# Shaping a minibinder for a Pseudonocardia DUF2505 protein

Target, a DUF2505 domain-containing protein from Pseudonocardia: MPRTIDYRATSAHPSSTVYAAMIDRDLLEEQLRHIGGPGAGVTAYETTPDGVRYTLRHGIPGEHLPSIVSSFVPGGDLQIDRTEQWRAGDSGVYDGTGSVQVIGTPATARSVMRIADVDGGSEVRIRAEVTVKVPLVGGTIEQAVAGQIEQLLAAETEFTLSRIS

Starting binder, 90 residues: GIKVEVKYKGKNLTLIIDDPDGGKETYKFRLPVKNPDEAKIMVDALKSLAAKVVAEAKKADDEDSEAAKLLREYLYFFFIFLYAFRPRYQ

Modelled complex:
């Protein structure tokens, strides 16, 4: 069974302001410099009729990986691409989706995201699911990484919210 | 059969895979977690993973070298995902 992560954060700013920050390419590049690892960056960014779609790259050089795993990493480096797509809806609601495939592994993560106004500001909600299709131990791995995913979502969101003046 | 021993102190982990026919391998590394309490959670998951693989290898009746190969593959997935889904602060 996939492992589900629910994350939420609030801001004193309106949803439109939070959304603009979340999709801002310069802030995304800055976020990736802060928490994305060496070689991280925005590798694709395009405007769609009602929003945006982009790809974020995180990277770990292979020499940072434990030796028990480094021999299995293609090219010696771990590279994680996450694609996100956002749609601006009616009345200050912004919906996003995200997905990542860890190349060379049977693991995927998917997310749905919403930014909307609430009393006193706005709220970001993210629901993510991680699926690891490894016989016998996939669920053990899913459970072990769920906390890391929550920490990553929190770090990304808190970074962006902190940059809104 | 093969035996797996996990020792840790703080965030520092020693993983020993003892294959009576293929020898003992020792791996030392630092867990990518925020604090020692999170290290315990990761170590418990690692021990559970290792125990499941060892038990399944016994059930399938097999060579310690085959069990060791499966263990290394599943440890690879465990560590790759542990490193893939965390913030990497500068």

The target's site is largely hydrophobic, with strand residues such as V102 and V132, helices carrying I68, F72 and I141, and a loop at V134 to V137. The binder meets it with two helices, a strand and a tail.

Structures and outcomes here are computed, not measured: each effect comes from comparing predicted interfaces. Every mutant is built on the best design so far, the baseline, and judged against it. Residues belong to the binder unless marked as the target's.

## The helices and their flanks

What do S48->R/V53->L/Q90->R do? In helix 1, S48 grazes target T140 and V53 grazes target L136 and V137; the tail's Q90 shares a backbone hydrogen bond with target H34.

Result: Predicted affinity falls sharply. The mutant cannot be placed reliably, so contacts offer no explanation.

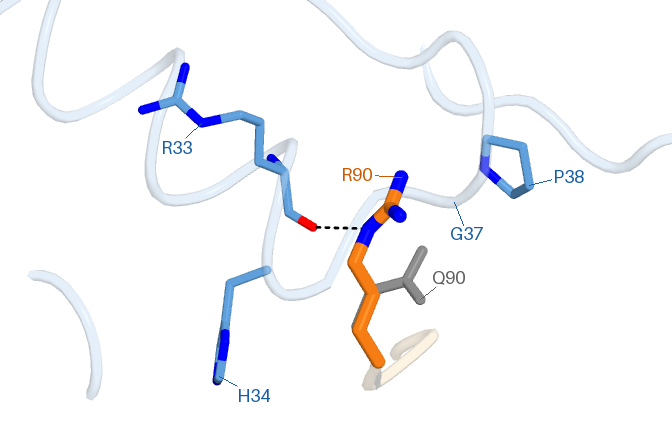
Q90->R near target R33 and H34, with the old side chain gray, the new one orange and target residues blue. Each close-up shows one of several predicted models, with close polar atoms joined by dashes; the discussion ignores those that don't recur across predictions.

What about S48->E/Y76->A? S48 skims target T140, while Y76, in helix 2, rests on target V69 and F72.

Result: Predicted affinity rises, and both swaps enter the baseline. E48 hydrogen-bonds to target T140, A76 keeps the tyrosine's partners, and E73 reaches target F72. The added bond, reduced crowding or both may help.

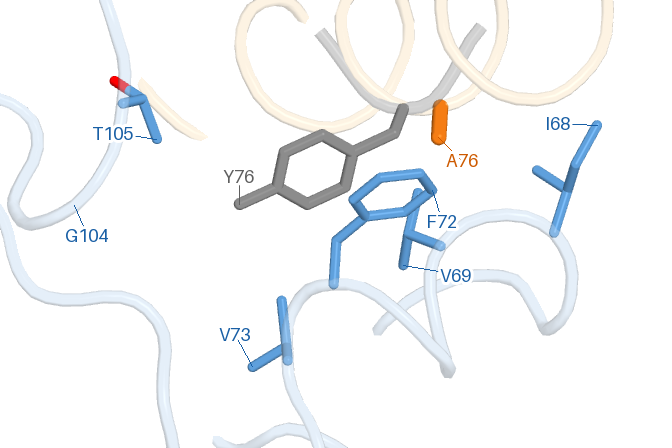
Y76->A beside target V69 and F72.

How does M42->L/R88->H fare? M42, in helix 1, touches target A144. The tail's R88 contacts target G37 and I60 and hydrogen-bonds to target H58 and I35.

Result: Predicted affinity is about unchanged, so the baseline stays. L42 and H88 preserve the contacts with target A144, I35 and I60, suggesting that the lost bond to target H58 is dispensable.

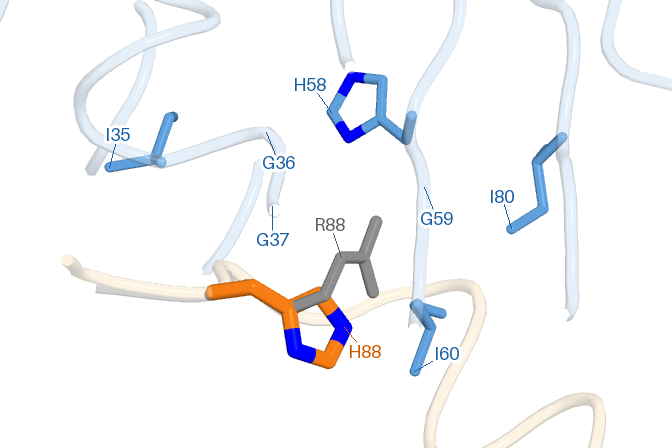
R88->H near target I35, H58 and I60.

What follows from E38->K/E56->D in helix 1? E38 hydrogen-bonds to target Q151, and E56 leans on target L136.

Result: Predicted affinity is far lower. Both partners remain in contact, but the hydrogen bond disappears. Charge reversal at 38 or shorter reach at 56 could be responsible.

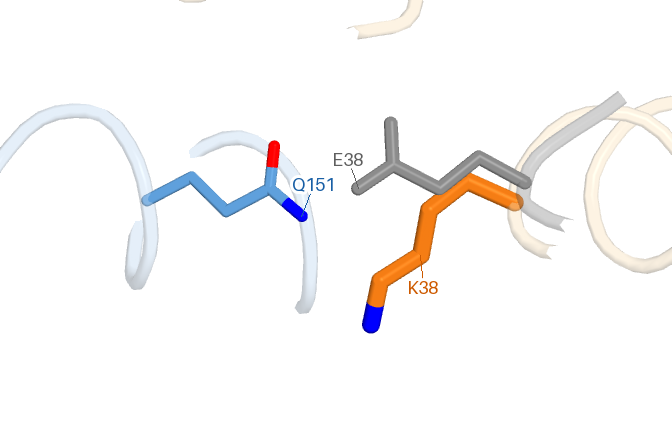
E38->K beside target Q151.

What happens with Y27->W/A76->I? The strand's Y27 lies against target I68, and A76 against target V69 and F72.

Result: Predicted affinity falls steeply. The binder shifts, W27 moves to target L65 and P66, and I76 only brushes target L78 and T105. Extra bulk at either position may disturb the fit.

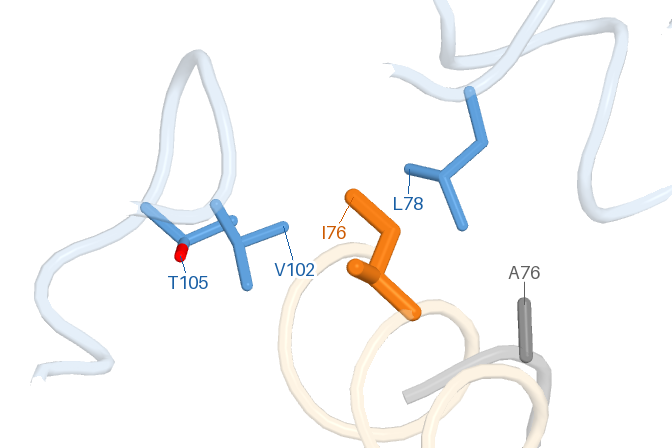
A76->I near target L78 and T105, with the baseline overlaid on the mutant's pose.

How does helix 1 respond to E38->A/E48->I/V53->A? The glutamates hydrogen-bond to target Q151 and T140, respectively; V53 skims target L136 and V137.

Result: Predicted affinity is much lower, and no dependable binding arrangement emerges. Losing both polar side chains may matter, although this mutant shares the loss of V53 with the earlier one that could not be placed.

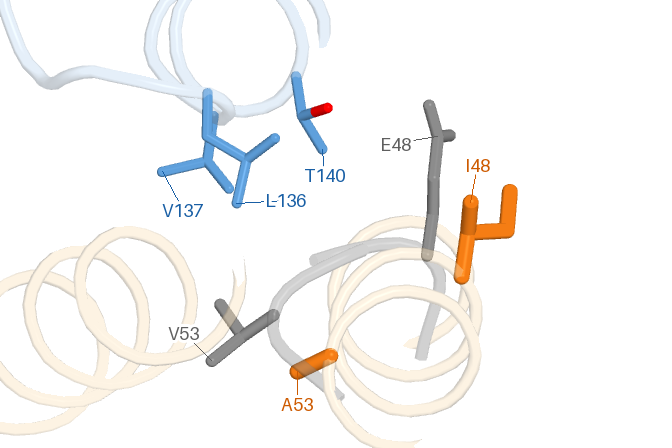
E48->I/V53->A near target L136, V137 and T140, with the mutant overlaid on the baseline's pose.

## The hydrophobic centre

What do A45->L/L49->M/F77->Y change? In helix 1, A45 scarcely reaches target T140 and A144, while L49 meets target V137 and I141. In helix 2, F77 covers target P106 and V134.

Result: Predicted affinity is higher, making this the baseline. L45 settles against target T140, Q143 and A144, while M49 and Y77 retain their predecessors' partners. Y74 regains a hydrogen bond to the backbone of target P135, and E48 loses its bond. Leucine plausibly fills spare room, but its contribution is not isolated.

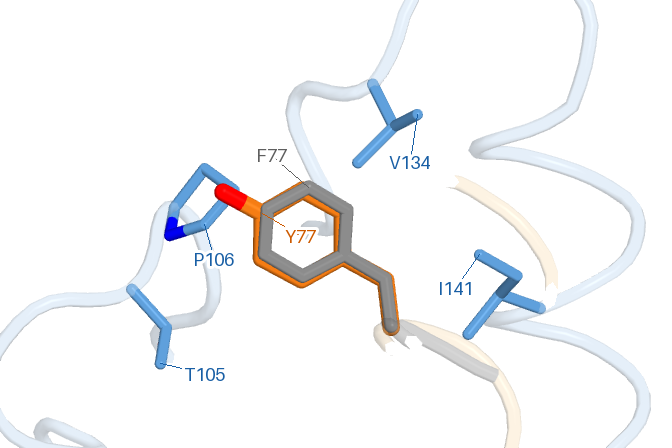
F77->Y beside target P106 and V134.

What comes of F78->M/F81->M/L82->K in helix 2? F78 contacts target I141 and A144, F81 sits among target residues including V102, A107 and V132, and L82 meets target Q148.

Result: Predicted affinity falls a long way, leaving the binder's position uncertain. Removing two rings and adding a charge probably suits this oily surface poorly.

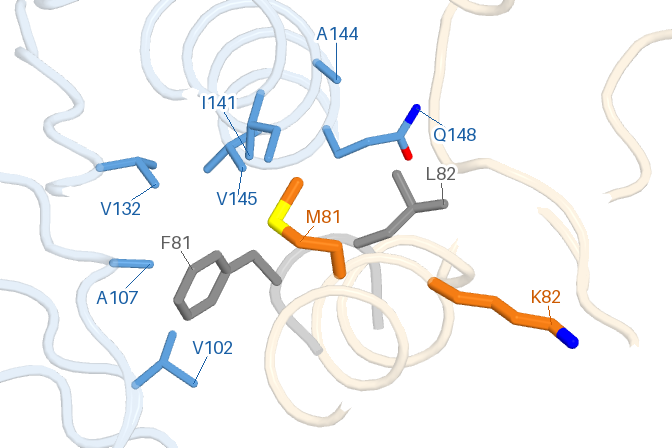
F81->M/L82->K near target V102, I141 and Q148.

And F81->L/Y89->H? F81 occupies that same hydrophobic patch, while the tail's Y89 hydrogen-bonds to target Q151.

Result: Predicted affinity rises, and both swaps carry forward. L81 keeps target V102, A107, V132 and I141 as partners, whereas H89 makes no lasting contact. Leucine may fit the patch more comfortably, though the tail swap could also contribute.

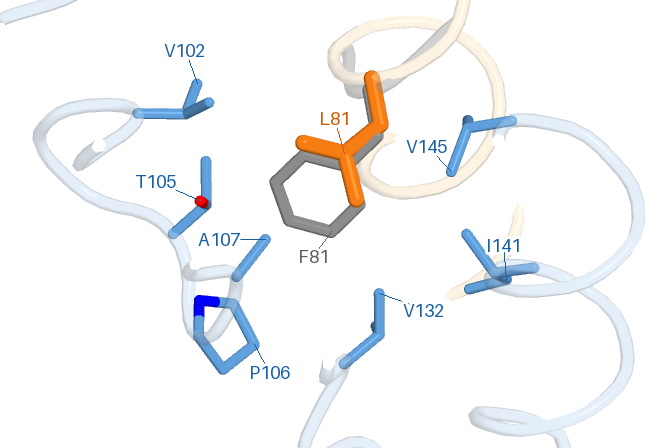
F81->L among target V102, A107, V132 and I141.

## The tail and the rim

What is the effect of E56->Y/R88->H? E56 rests on target L136, and R88 now lies against target A155.

Result: Predicted affinity is far lower. The binder docks differently, with Y56 lacking a steady partner and H88 just grazing target A155. Since R88->H was tolerated earlier, position 56 is the likelier cause.

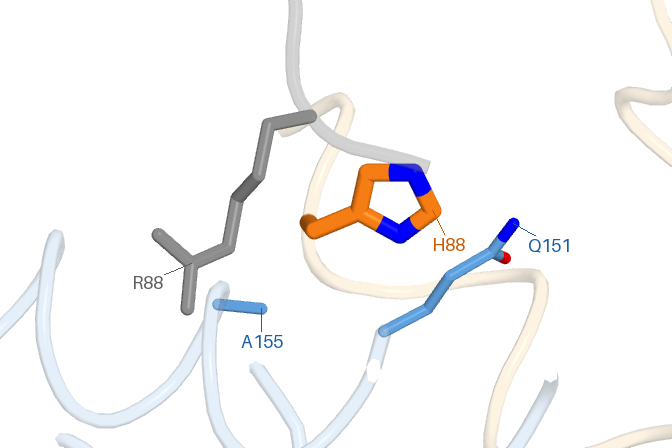
R88->H near target Q151 and A155, with the baseline overlaid on the mutant's pose.

How does R72->K/I80->L/R88->H compare? In helix 2, R72 brushes target F72, and I80 contacts target V69, V73 and L78. R88 touches target A155.

Result: Predicted affinity holds roughly level, and the baseline stands. L80 adds target T105, while H88 moves to target I35 and L152. The helix swaps conserve charge and hydrophobicity, which may explain the tolerance.

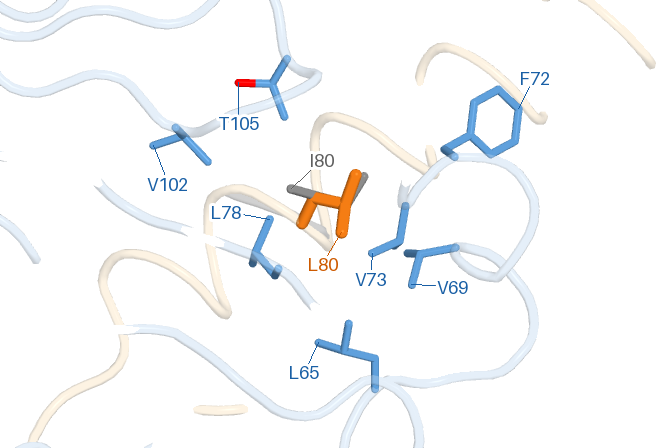
I80->L among target V69, V73, L78 and T105.

What about V33->T/E38->L/R88->H? Loop residue V33 skims target Q148, E38 hydrogen-bonds to target Q151, and R88 meets target A155.

Result: Predicted affinity is essentially the same, so nothing is kept. L38 trades the bond for contact with target G147, while H88 gains a backbone bond to target I35. Gains and losses may cancel.

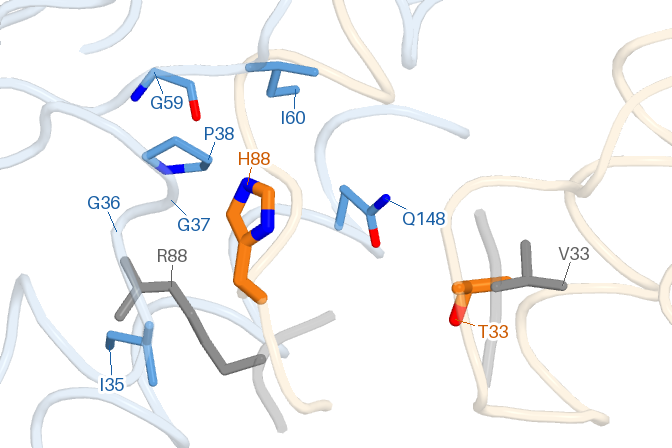
R88->H/V33->T with target I35, G37 and Q148.

Where does E38->L/L82->N/R86->A lead? E38 bonds to target Q151, L82 touches target A144, and the tail's R86 touches target I60.

Result: Predicted affinity hardly moves, and the baseline remains. L38 still touches target Q151, N82 contacts target A144 and Q148, and A86 leaves target I60. Position 82 apparently accepts a neutral polar group, perhaps because it borders a glutamine.

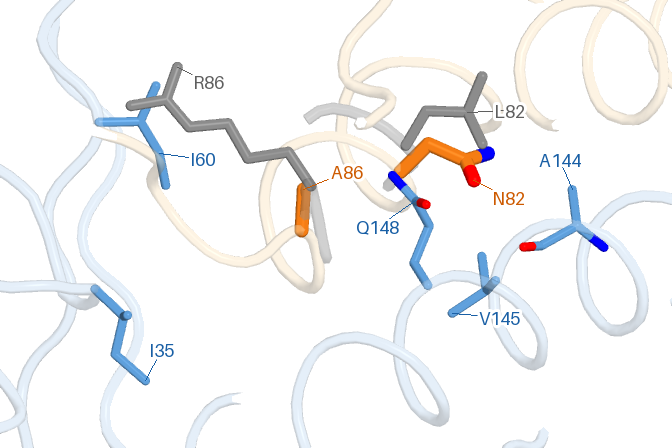
L82->N/R86->A with target I60, A144 and Q148.

What do V33->T/R88->H do by themselves? V33 lightly touches target Q148, and R88 rests on target A155.

Result: Predicted affinity falls. H88 moves to target I35, P32 loses its backbone bond to target Q148, and F85 leaves target L152. Those losses may matter. The same pair was neutral alongside E38->L, so context appears important.

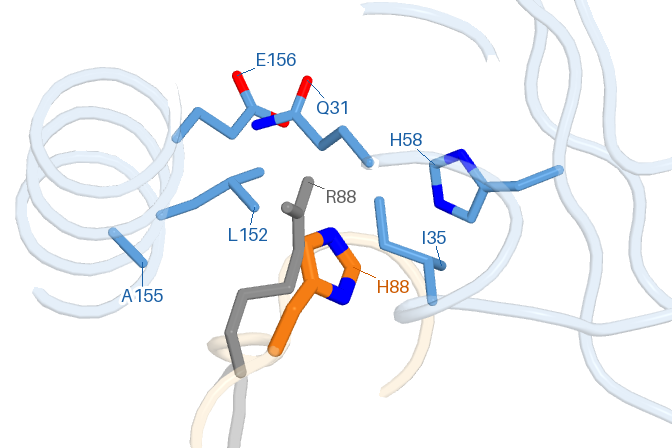
R88->H near target I35, L152 and A155.

## Along helix 2

What happens with E73->D/F85->Y? E73 lies against target F72, and F85 nestles among target V100, V102, V145, I149 and L152.

Result: Predicted affinity is much lower. The binder shifts, and neither new residue holds a stable contact. Burying a hydroxyl in a nonpolar pocket is probably costly, though shortening E73 may also hurt.

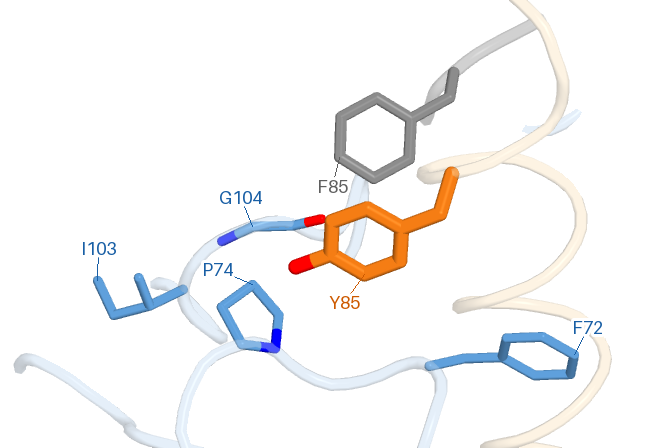
F85->Y near target F72, P74 and I103, with the baseline overlaid on the mutant's pose.

## The whole interface

The best design carries A45->L/S48->E/L49->M/Y76->A/F77->Y/F81->L/Y89->H. Its interface is confidently modelled, and its predicted affinity is far higher than the starting binder's.

Final sequence: GIKVEVKYKGKNLTLIIDDPDGGKETYKFRLPVKNPDEAKIMVDLLKEMAAKVVAEAKKADDEDSEAAKLLREYLAYFFILLYAFRPRHQ

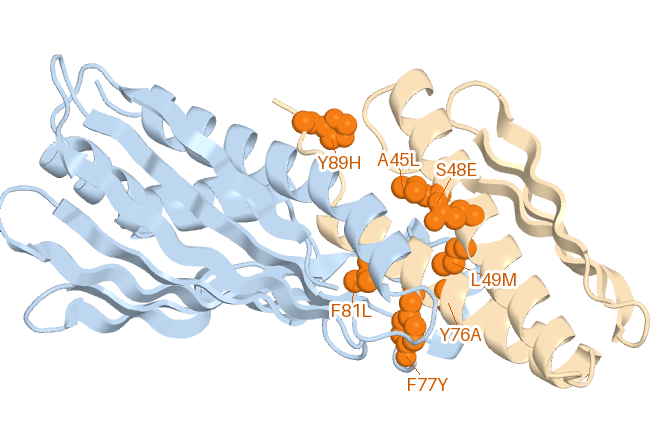
The final complex, with the target pale blue, the binder pale orange and side chains that differ from the start as orange spheres.

The predictions favor a hydrophobic face on helix 2: F78, I80, L81 and F85 at the centre, aromatics at 74, 77 and 83, and a small residue at 76. On helix 1 they favor medium-sized nonpolar side chains at 45 and 49, with K52 and E56 beside target L136. Position 38 and the tail appear more flexible, depending on the accompanying swaps.

Because swaps came in groups, the cautions are inferences. The predictions favor keeping V53 and E56, and avoiding extra bulk at 27 and 76, positive charge at 38, 48 and 82, and a hydroxyl at 85.